# Designing a nanobody against a Rotaria sordida MI domain-containing protein

The target is an MI domain-containing protein from Rotaria sordida.

Target sequence: MIHLGKTISTNTDPEQCAFKLLQMDLNPQQEMELCQMIMDICVQRRTYEAFFGLLSQALCVFKKEYVQYFEKLIQVQYKTGHGLENVKLRSAAKLFTHLLVTNTMSWAALDHIPIAEEDKTSTSAKFLKMLLSEVIQHLSEPHEIIL

Starting nanobody, numbered sequentially along the chain: QVQLVESGGGLVQAGGSLRLSCAASGRTSGILLMGWFRQAQGKEREFVATIIIANGRTYYTNSVKGRFTISRDDATNTVYLQMNSLKPEDTAIYYCAAFVLLDGSDYNPDDFELYWGQGTQVTVSS

The two are predicted to dock like this:
């Protein structure tokens, strides 16, 4: 795990980083731990860095099994987002937004996120609102629309 | 305040079609996104389809791609869900939703609100 963290922290090119990580011959449990580590490092930064969305995307493109790991992470983030600072929660939302708007992760990943009508201030509702606001902001940027 | 009213649900045989409507009224100028969610008995509410008001782009959950089409009539602030090739697993209460920017431009979570309609039942018999 320390070796994985060094690889992520010392590489500046997301695709080269993903390639190096995939050469480490990780078992499925270790692959899930890697995805959690990427998210953990991402949210600990002062502000969101596009590297993490691009790294996550590259892993999913190179090895399709990684899609299910990130789909599990969004469900875990939805359930455990309580107690996170808004800055960290927004960074997580930006990473997932990248995966959604690039069609790397399916919108079906939202199928199992509970939306309680009577609990509009819940942690679940707050994360969903933040995620949707990031999607709309991303899709409303003129240069993002072109790309 | 945005009010959403769904209509068009009902009973249909497998392979059939239905068209749901959702009329938005009230402060509709702030609507950024409209969409459809559904809730089958004993399950959590799930995303079905959405349309971005500004550019008309649409997104769908995988199980409905190619069968469902979301569209919007700008003149009437009405969103439609055309459901073709219906399957028994599409049976659910279908809810219209609108994501609305209230009064800010800084995109904080408190500047947005998600509004729901009352729901309309769709039942697909095999």
């Amino acid at each position: 795990m320390i070796h994985l963290g060094k690889t992520i922290s010392t590489n500046t090119d997301p695709e080269q980083c993903a390639f190096k990580l995939l050469q480490m011959d990780l078992n499925p449990q270790q692959e899930m731990e890697l995805c959690q580590m990427i998210m953990d490092i991402c949210v600990q930064r002062r502000t969101y860095e596009a590297f993490f969305g691009l790294l996550s995307q590259a892993l999913c493109v190179f090895k399709k099994e990684y899609v299910q790991y990130f789909e599990k992470l969004i469900q875990v983030q939805y359930k455990t987002g309580h107690g996170l600072e808004n800055v960290k929660l927004r960074s997580a939302a930006k990473l997932f937004t990248h995966l959604l708007v690039t069609n790397t992760m399916s919108w079906a990943a939202l199928d199992h996120i509970p939306i309680a009508e009577e609990d509009k201030t819940s942690t679940s509702a707050k994360f969903l609102k933040m995620l949707l606001s990031e999607v709309i902001q991303h899709l409303s940027e003129p240069h993002e629309i072109i790309l | 305040q945005v009010q959403l009213v769904e209509s068009g649900g009902g009973l249909v045989q497998a392979g059939g079609s239905l068209r749901l409507s959702c009329a938005a009224s009230g402060r509709t100028s702030g609507i950024l996104l409209m969409g459809w969610f559904r809730q089958a008995q004993g399950k959590e509410r799930e995303f079905v389809a959405t349309i971005i008001i500004a550019n008309g782009r649409t997104y769908y959950t995988n199980s409905v791609k190619g069968r469902f089409t979301i569209s919007r009539d700008d003149a009437t602030n009405t969103v439609y869900l055309q459901m073709n090739s219906l399957k028994p697993e599409d049976t659910a209460i279908y809810y219209c939703a609108a994501f609305v920017l209230l009064d800010g431009s800084d995109y904080n979570p408190d500047d947005f609100e998600l509004y729901w309609g009352q729901g309309t039942q769709v039942t697909v018999s095999s």

All structures here are computed, and every binding outcome is a prediction drawn from a modeled interface, not a measurement.

## CDR3 and the surface around target K129

Step 1. Once E113D and L114F are introduced into CDR3, the predicted interaction with the target strengthens. The starting nanobody has no reliable placement, but now D113 forms a salt bridge with target K129, while F114 rests against target L128, K129 and L132. An acid beside an aromatic ring plausibly suits lysine's charged tip and greasy stem, though neither substitution can be credited alone. This becomes the working design.

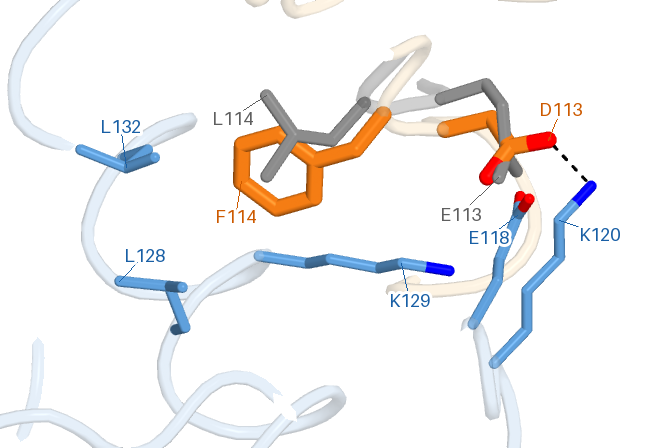
E113D and L114F near target K120, L128, K129 and L132, with old side chains gray, new ones orange and target residues blue. These views use one predicted model apiece and draw its polar contacts as dashes; the text follows the consensus of the predictions, so the two can differ.

Step 2. Bottom line on Y107L: predicted binding is essentially unaffected. Leucine loses the tyrosine's contact with target Q137 but keeps the hydrogen bond to target R90, which comes from the binder's backbone. The ring seems dispensable, and the working design stays as it is.

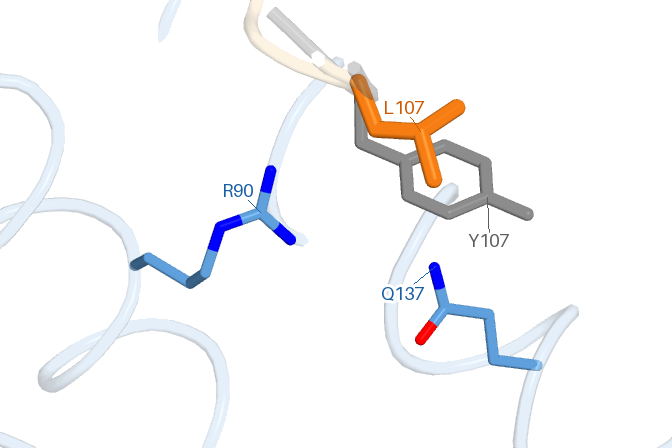
Y107L with target R90 and Q137.

Step 3. Swapping in F99L and Y107L leaves a weaker predicted binder, and both are dropped. F99 lies against target K129, L132 and I136 in the working design, whereas the variant has no dependable pose. Since Y107L alone is tolerated, the likely cause is that leucine covers this patch less well than a ring.

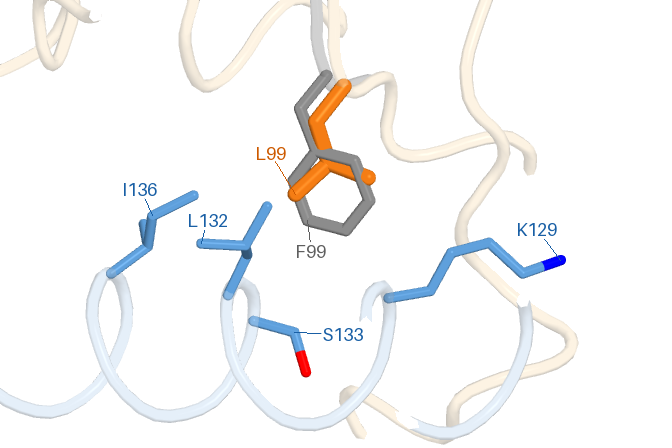
F99L with target K129, L132, S133 and I136.

## Positions 59, 109 and 114

Step 4. In the Y59V and F114I variant, the modeled bond with the target is weaker than in the working design. Y59, in CDR2, normally meets target W107 and L139, and F114 covers the patch around target L132. With both rings replaced by smaller, branched side chains, the model cannot place the binder reliably. Either loss could be responsible, and neither substitution is kept.

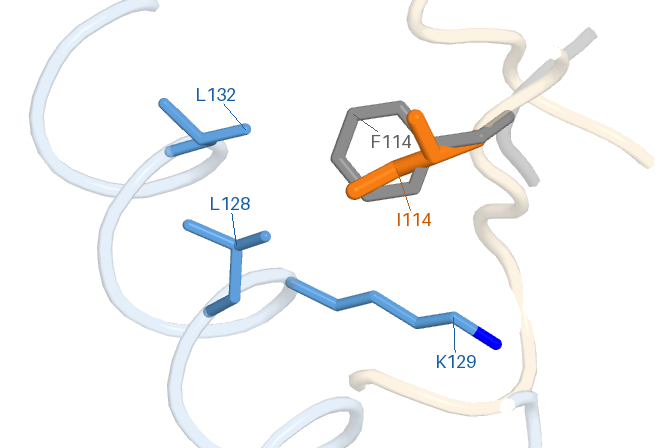
F114I with target L128, K129 and L132.

Step 5. Once P109Y is introduced into CDR3, the predicted interaction persists almost unaltered. Proline touches target K126 and M130; tyrosine keeps both and reaches target K129, while binder N62 gains a hydrogen bond to target S106. The added contacts bring no clear benefit, so P109 stays.

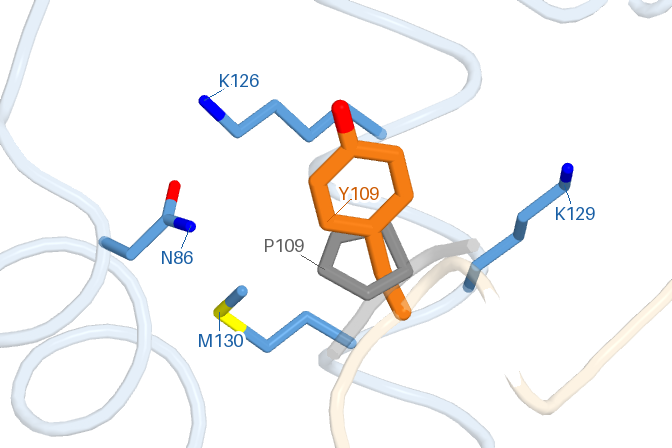
P109Y with target N86, K126, K129 and M130.

Step 6. Bottom line on Y59A and F114M: poorer predicted binding. The same rings are removed as in step 4, and the pose again becomes uncertain. Alanine probably cannot reach target W107, and flexible methionine may be a poor stand-in for a flat ring, but the effects cannot be separated. Both are discarded.

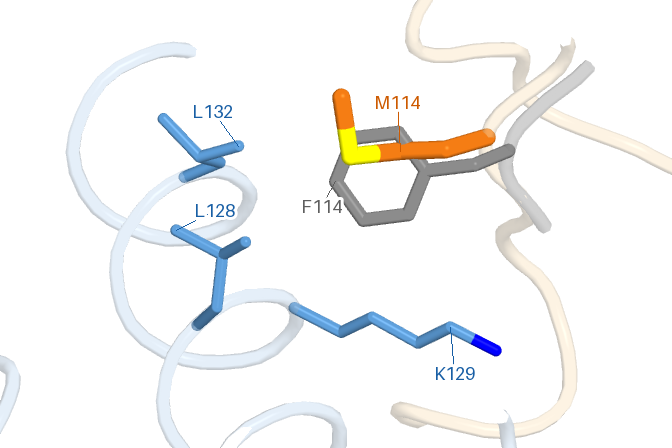
F114M with target L128, K129 and L132.

## CDR3 positions 99 to 114

Step 7. Swapping in D113G makes the nanobody a weaker binder in the prediction, so D113 stays. Glycine cannot form the salt bridge with target K129, and no trustworthy pose remains. The charge pair probably helps anchor CDR3, although glycine may also loosen the loop.

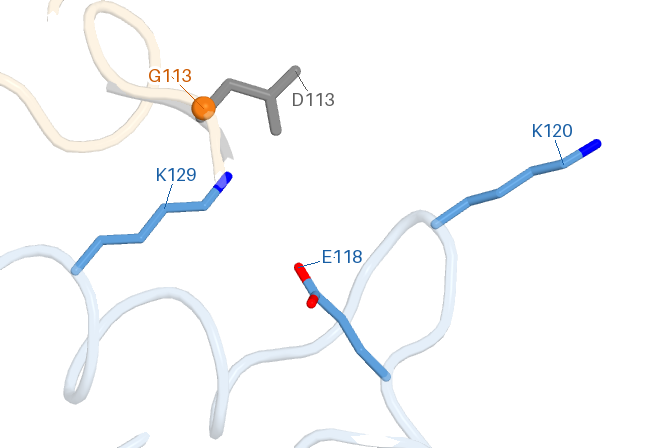
D113G with target E118, K120 and K129.

Step 8. In the F112N variant, the computed bond with the target is far weaker than in the working design. F112 leans on target S133 and hydrogen-bonds through its backbone to target K129. With asparagine, the binder has no settled position. A nonpolar side chain may be needed to seat this part of the loop, and the substitution is dropped.

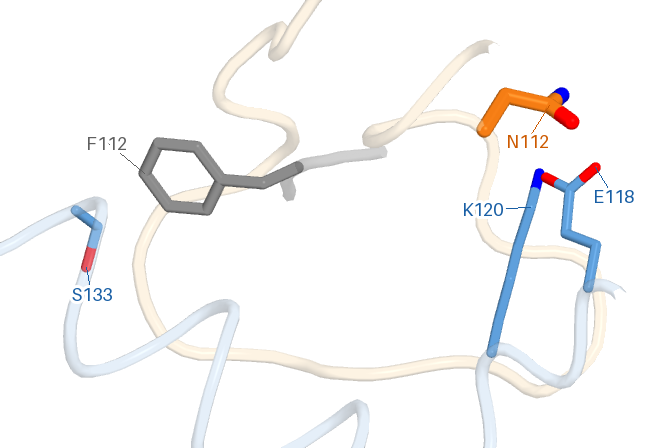
F112N laid onto the working design's pose, with target E118, K120 and S133.

Step 9. Once F114Q is introduced, the predicted interaction weakens. The ring's contacts with target L128, K129 and L132 give way to an uncertain pose. Here position 114 changes alone, so it evidently matters in its own right, presumably because a polar amide is a poor cover for leucines. F114 is retained.

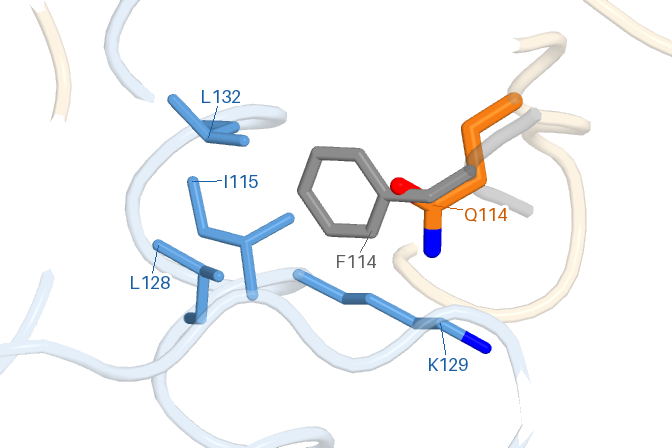
F114Q with target I115, L128, K129 and L132.

Step 10. Bottom line on F112S: poorer predicted binding, and it is not adopted. Serine could in principle make the same backbone hydrogen bond to target K129, yet the model finds no convincing placement. As with asparagine, the loss of nonpolar bulk is a reasonable explanation.

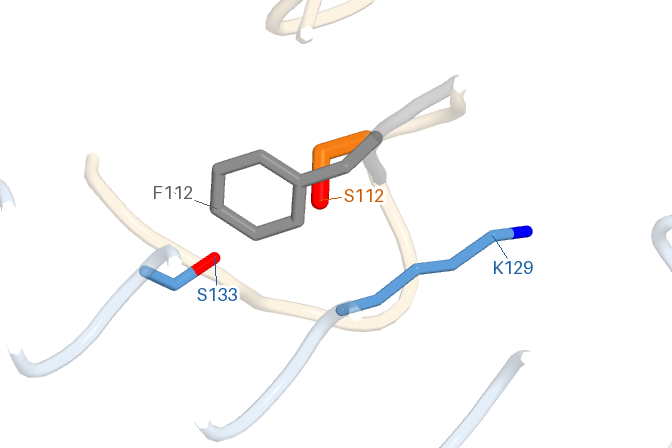
F112S with target K129 and S133.

Step 11. Swapping in R57K, F99Y, D106S and F114L leaves a much weaker predicted binder, with no reliable pose. In the working design, R57 in CDR2 only grazes target L139, E144 and I145, and D106 only brushes target R90. F99 and F114 both sit against target K129 and L132, making them the likelier sources of the loss, though none is isolated. All four are set aside.

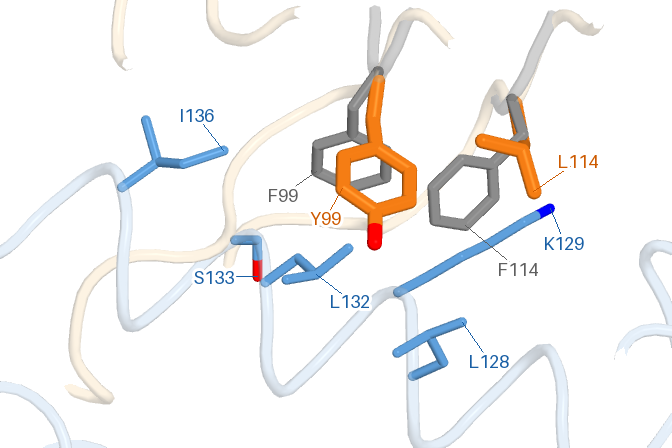
F99Y and F114L laid onto the working design's pose, with target L128, K129, L132, S133 and I136.

Step 12. In the F112L variant, the predicted bond with the target is stronger than in the working design. Leucine keeps the backbone hydrogen bond to target K129 and lies against that lysine instead of target S133. Binder Y107 takes up the S133 contact and loses its hydrogen bond to target R90. Considering asparagine and serine too, position 112 seems to need a hydrophobic side chain, with leucine fitting better than a ring. F112L is carried forward.

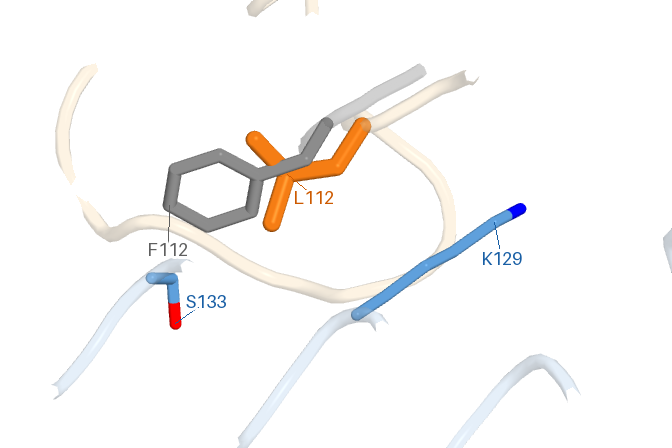
F112L with target K129 and S133.

Step 13. Once P109E is introduced, the modeled interaction weakens. Glutamate gains a salt bridge with target R90 but gives up proline's contacts with target K126 and M130. Binder L112 also loses its side-chain contact with target K129, and binder W116 leaves target I115. The new charge pair apparently cannot pay for the lost packing, so P109 remains.

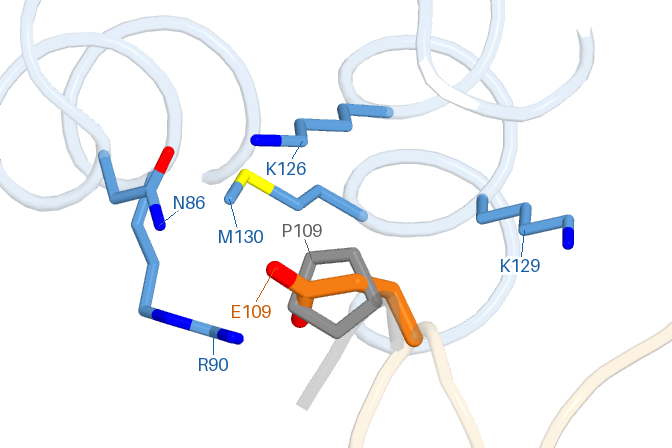
P109E with target N86, R90, K126, K129 and M130.

## CDR2 and the surface around target L139

Step 14. Bottom line on N55K, R57A, G104D and Y107L: poorer predicted binding. N55 hydrogen-bonds to the backbone of target L139, whereas lysine merely lies against L139 and S140. Position 57 still only skims L139, position 104 makes no lasting contact either way, and L107 keeps target Q137 but loses S133.

Elsewhere, binder E44 gains a hydrogen bond to target H112, while binder L33, T61 and P109 lose their contacts with target I136, D111 and K126, respectively. No single cause stands out, and the set is dropped.

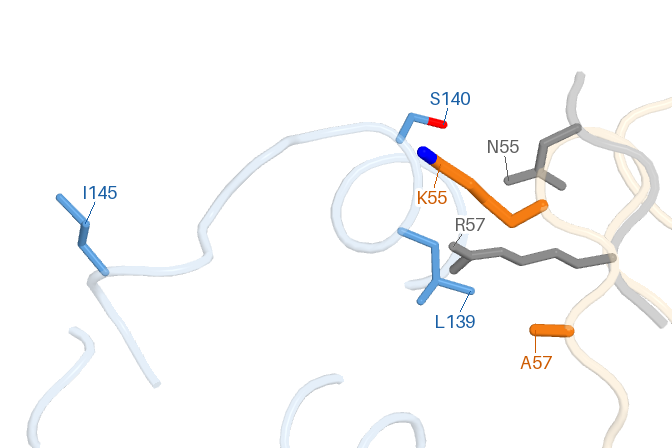
N55K and R57A with target L139, S140 and I145.

Step 15. Swapping in I52F, A54I, N55G and Y107L leaves a binder predicted to be about as good. I52 touches only target L139, while F52 spreads across target W107, V135, I136 and L139. I54 settles against target S140, which alanine hardly reaches, L107 adds target I136, and binder R57 moves closer to L139.

However, G55 gives up the hydrogen bond to L139, and binder L33, Y59 and P109 lose touch with target I136, L139 and K126, respectively. Gains and losses may cancel, and the working design is unchanged.

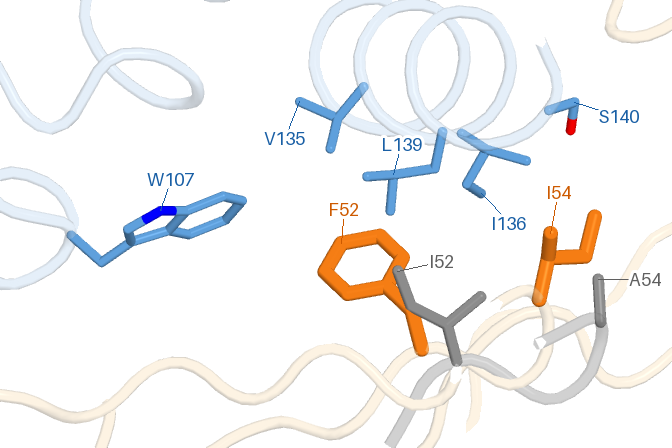
I52F and A54I with target W107, V135, I136, L139 and S140.

Step 16. In the variant with L33M, I52F, Y59F and Y107L, the predicted bond with the target is stronger than in the working design. The pose shifts. Position 33, in CDR1, moves from target I136 to L132, and F52 again spans target W107, V135, I136 and L139. Position 59 leaves L139 for target V101, N103 and W107, while position 107 trades target S133 for I136 and keeps Q137.

Framework residue F47 now meets target W107 and L110 and hydrogen-bonds through its backbone to target D111. Binder T61 loses its bond to D111, and binder P109 and L112 lose their packing with target K126 and K129, respectively. Gathering aromatic rings around the target's tryptophan plausibly outweighs these losses, but credit belongs to the set. All four are kept.

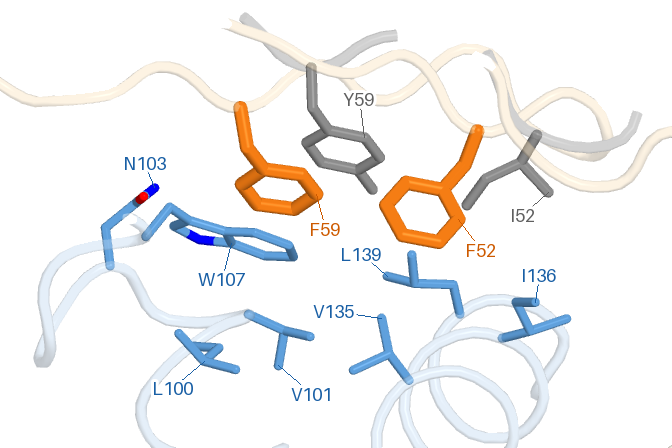
Y59F and I52F with target V101, N103, W107, V135, I136 and L139.

Step 17. Once A54I is introduced, the predicted interaction strengthens. Alanine makes no persistent target contact in this pose, while isoleucine reaches target S140, probably filling spare room beside CDR2. The gain comes even though binder R57 loses a salt bridge with target E144. A54I is kept.

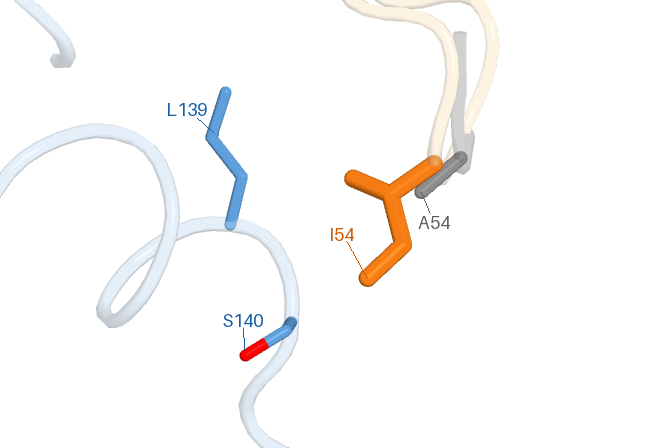
A54I with target L139 and S140.

## The interface as a whole

The best design comes from step 17 and carries L33M, I52F, A54I, Y59F, Y107L, F112L, E113D and L114F. It has a confidently modeled interface and is predicted to bind far better than the starting nanobody.

Final sequence: QVQLVESGGGLVQAGGSLRLSCAASGRTSGILMMGWFRQAQGKEREFVATIFIINGRTFYTNSVKGRFTISRDDATNTVYLQMNSLKPEDTAIYYCAAFVLLDGSDLNPDDLDFYWGQGTQVTVSS

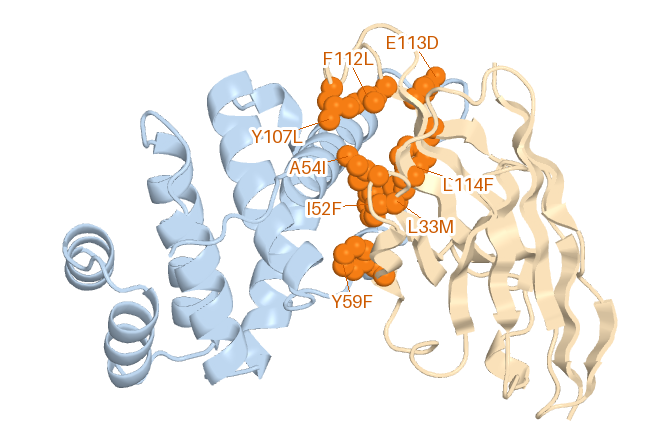
The final complex, with the target pale blue, the binder pale orange and side chains that differ from the start shown as orange spheres.

Around target L128, K129, L132 and I136, the predictions favor phenylalanine at binder positions 99 and 114, leucine at 112, and aspartate at 113, which ends up pairing with target K120 and K129. Around target W107 and L139, the favored design presents aromatic rings at binder 47, 52 and 59, isoleucine at 54 against target S140, and N55 bonded to the target backbone. Of these last positions, only 54 is tested alone. Binder 107 accepts tyrosine or leucine, and 109 accepts proline or tyrosine.

The predictions disfavor small polar residues at binder 112, glutamine at 114, glycine at 113 and a glutamate at 109 that trades packing for a salt bridge. Every variant that removes the ring at 59, 99 or 114 also fares worse, though usually alongside other substitutions. Overall, they favor close hydrophobic coverage of the target's helices, supported by an acid at K129.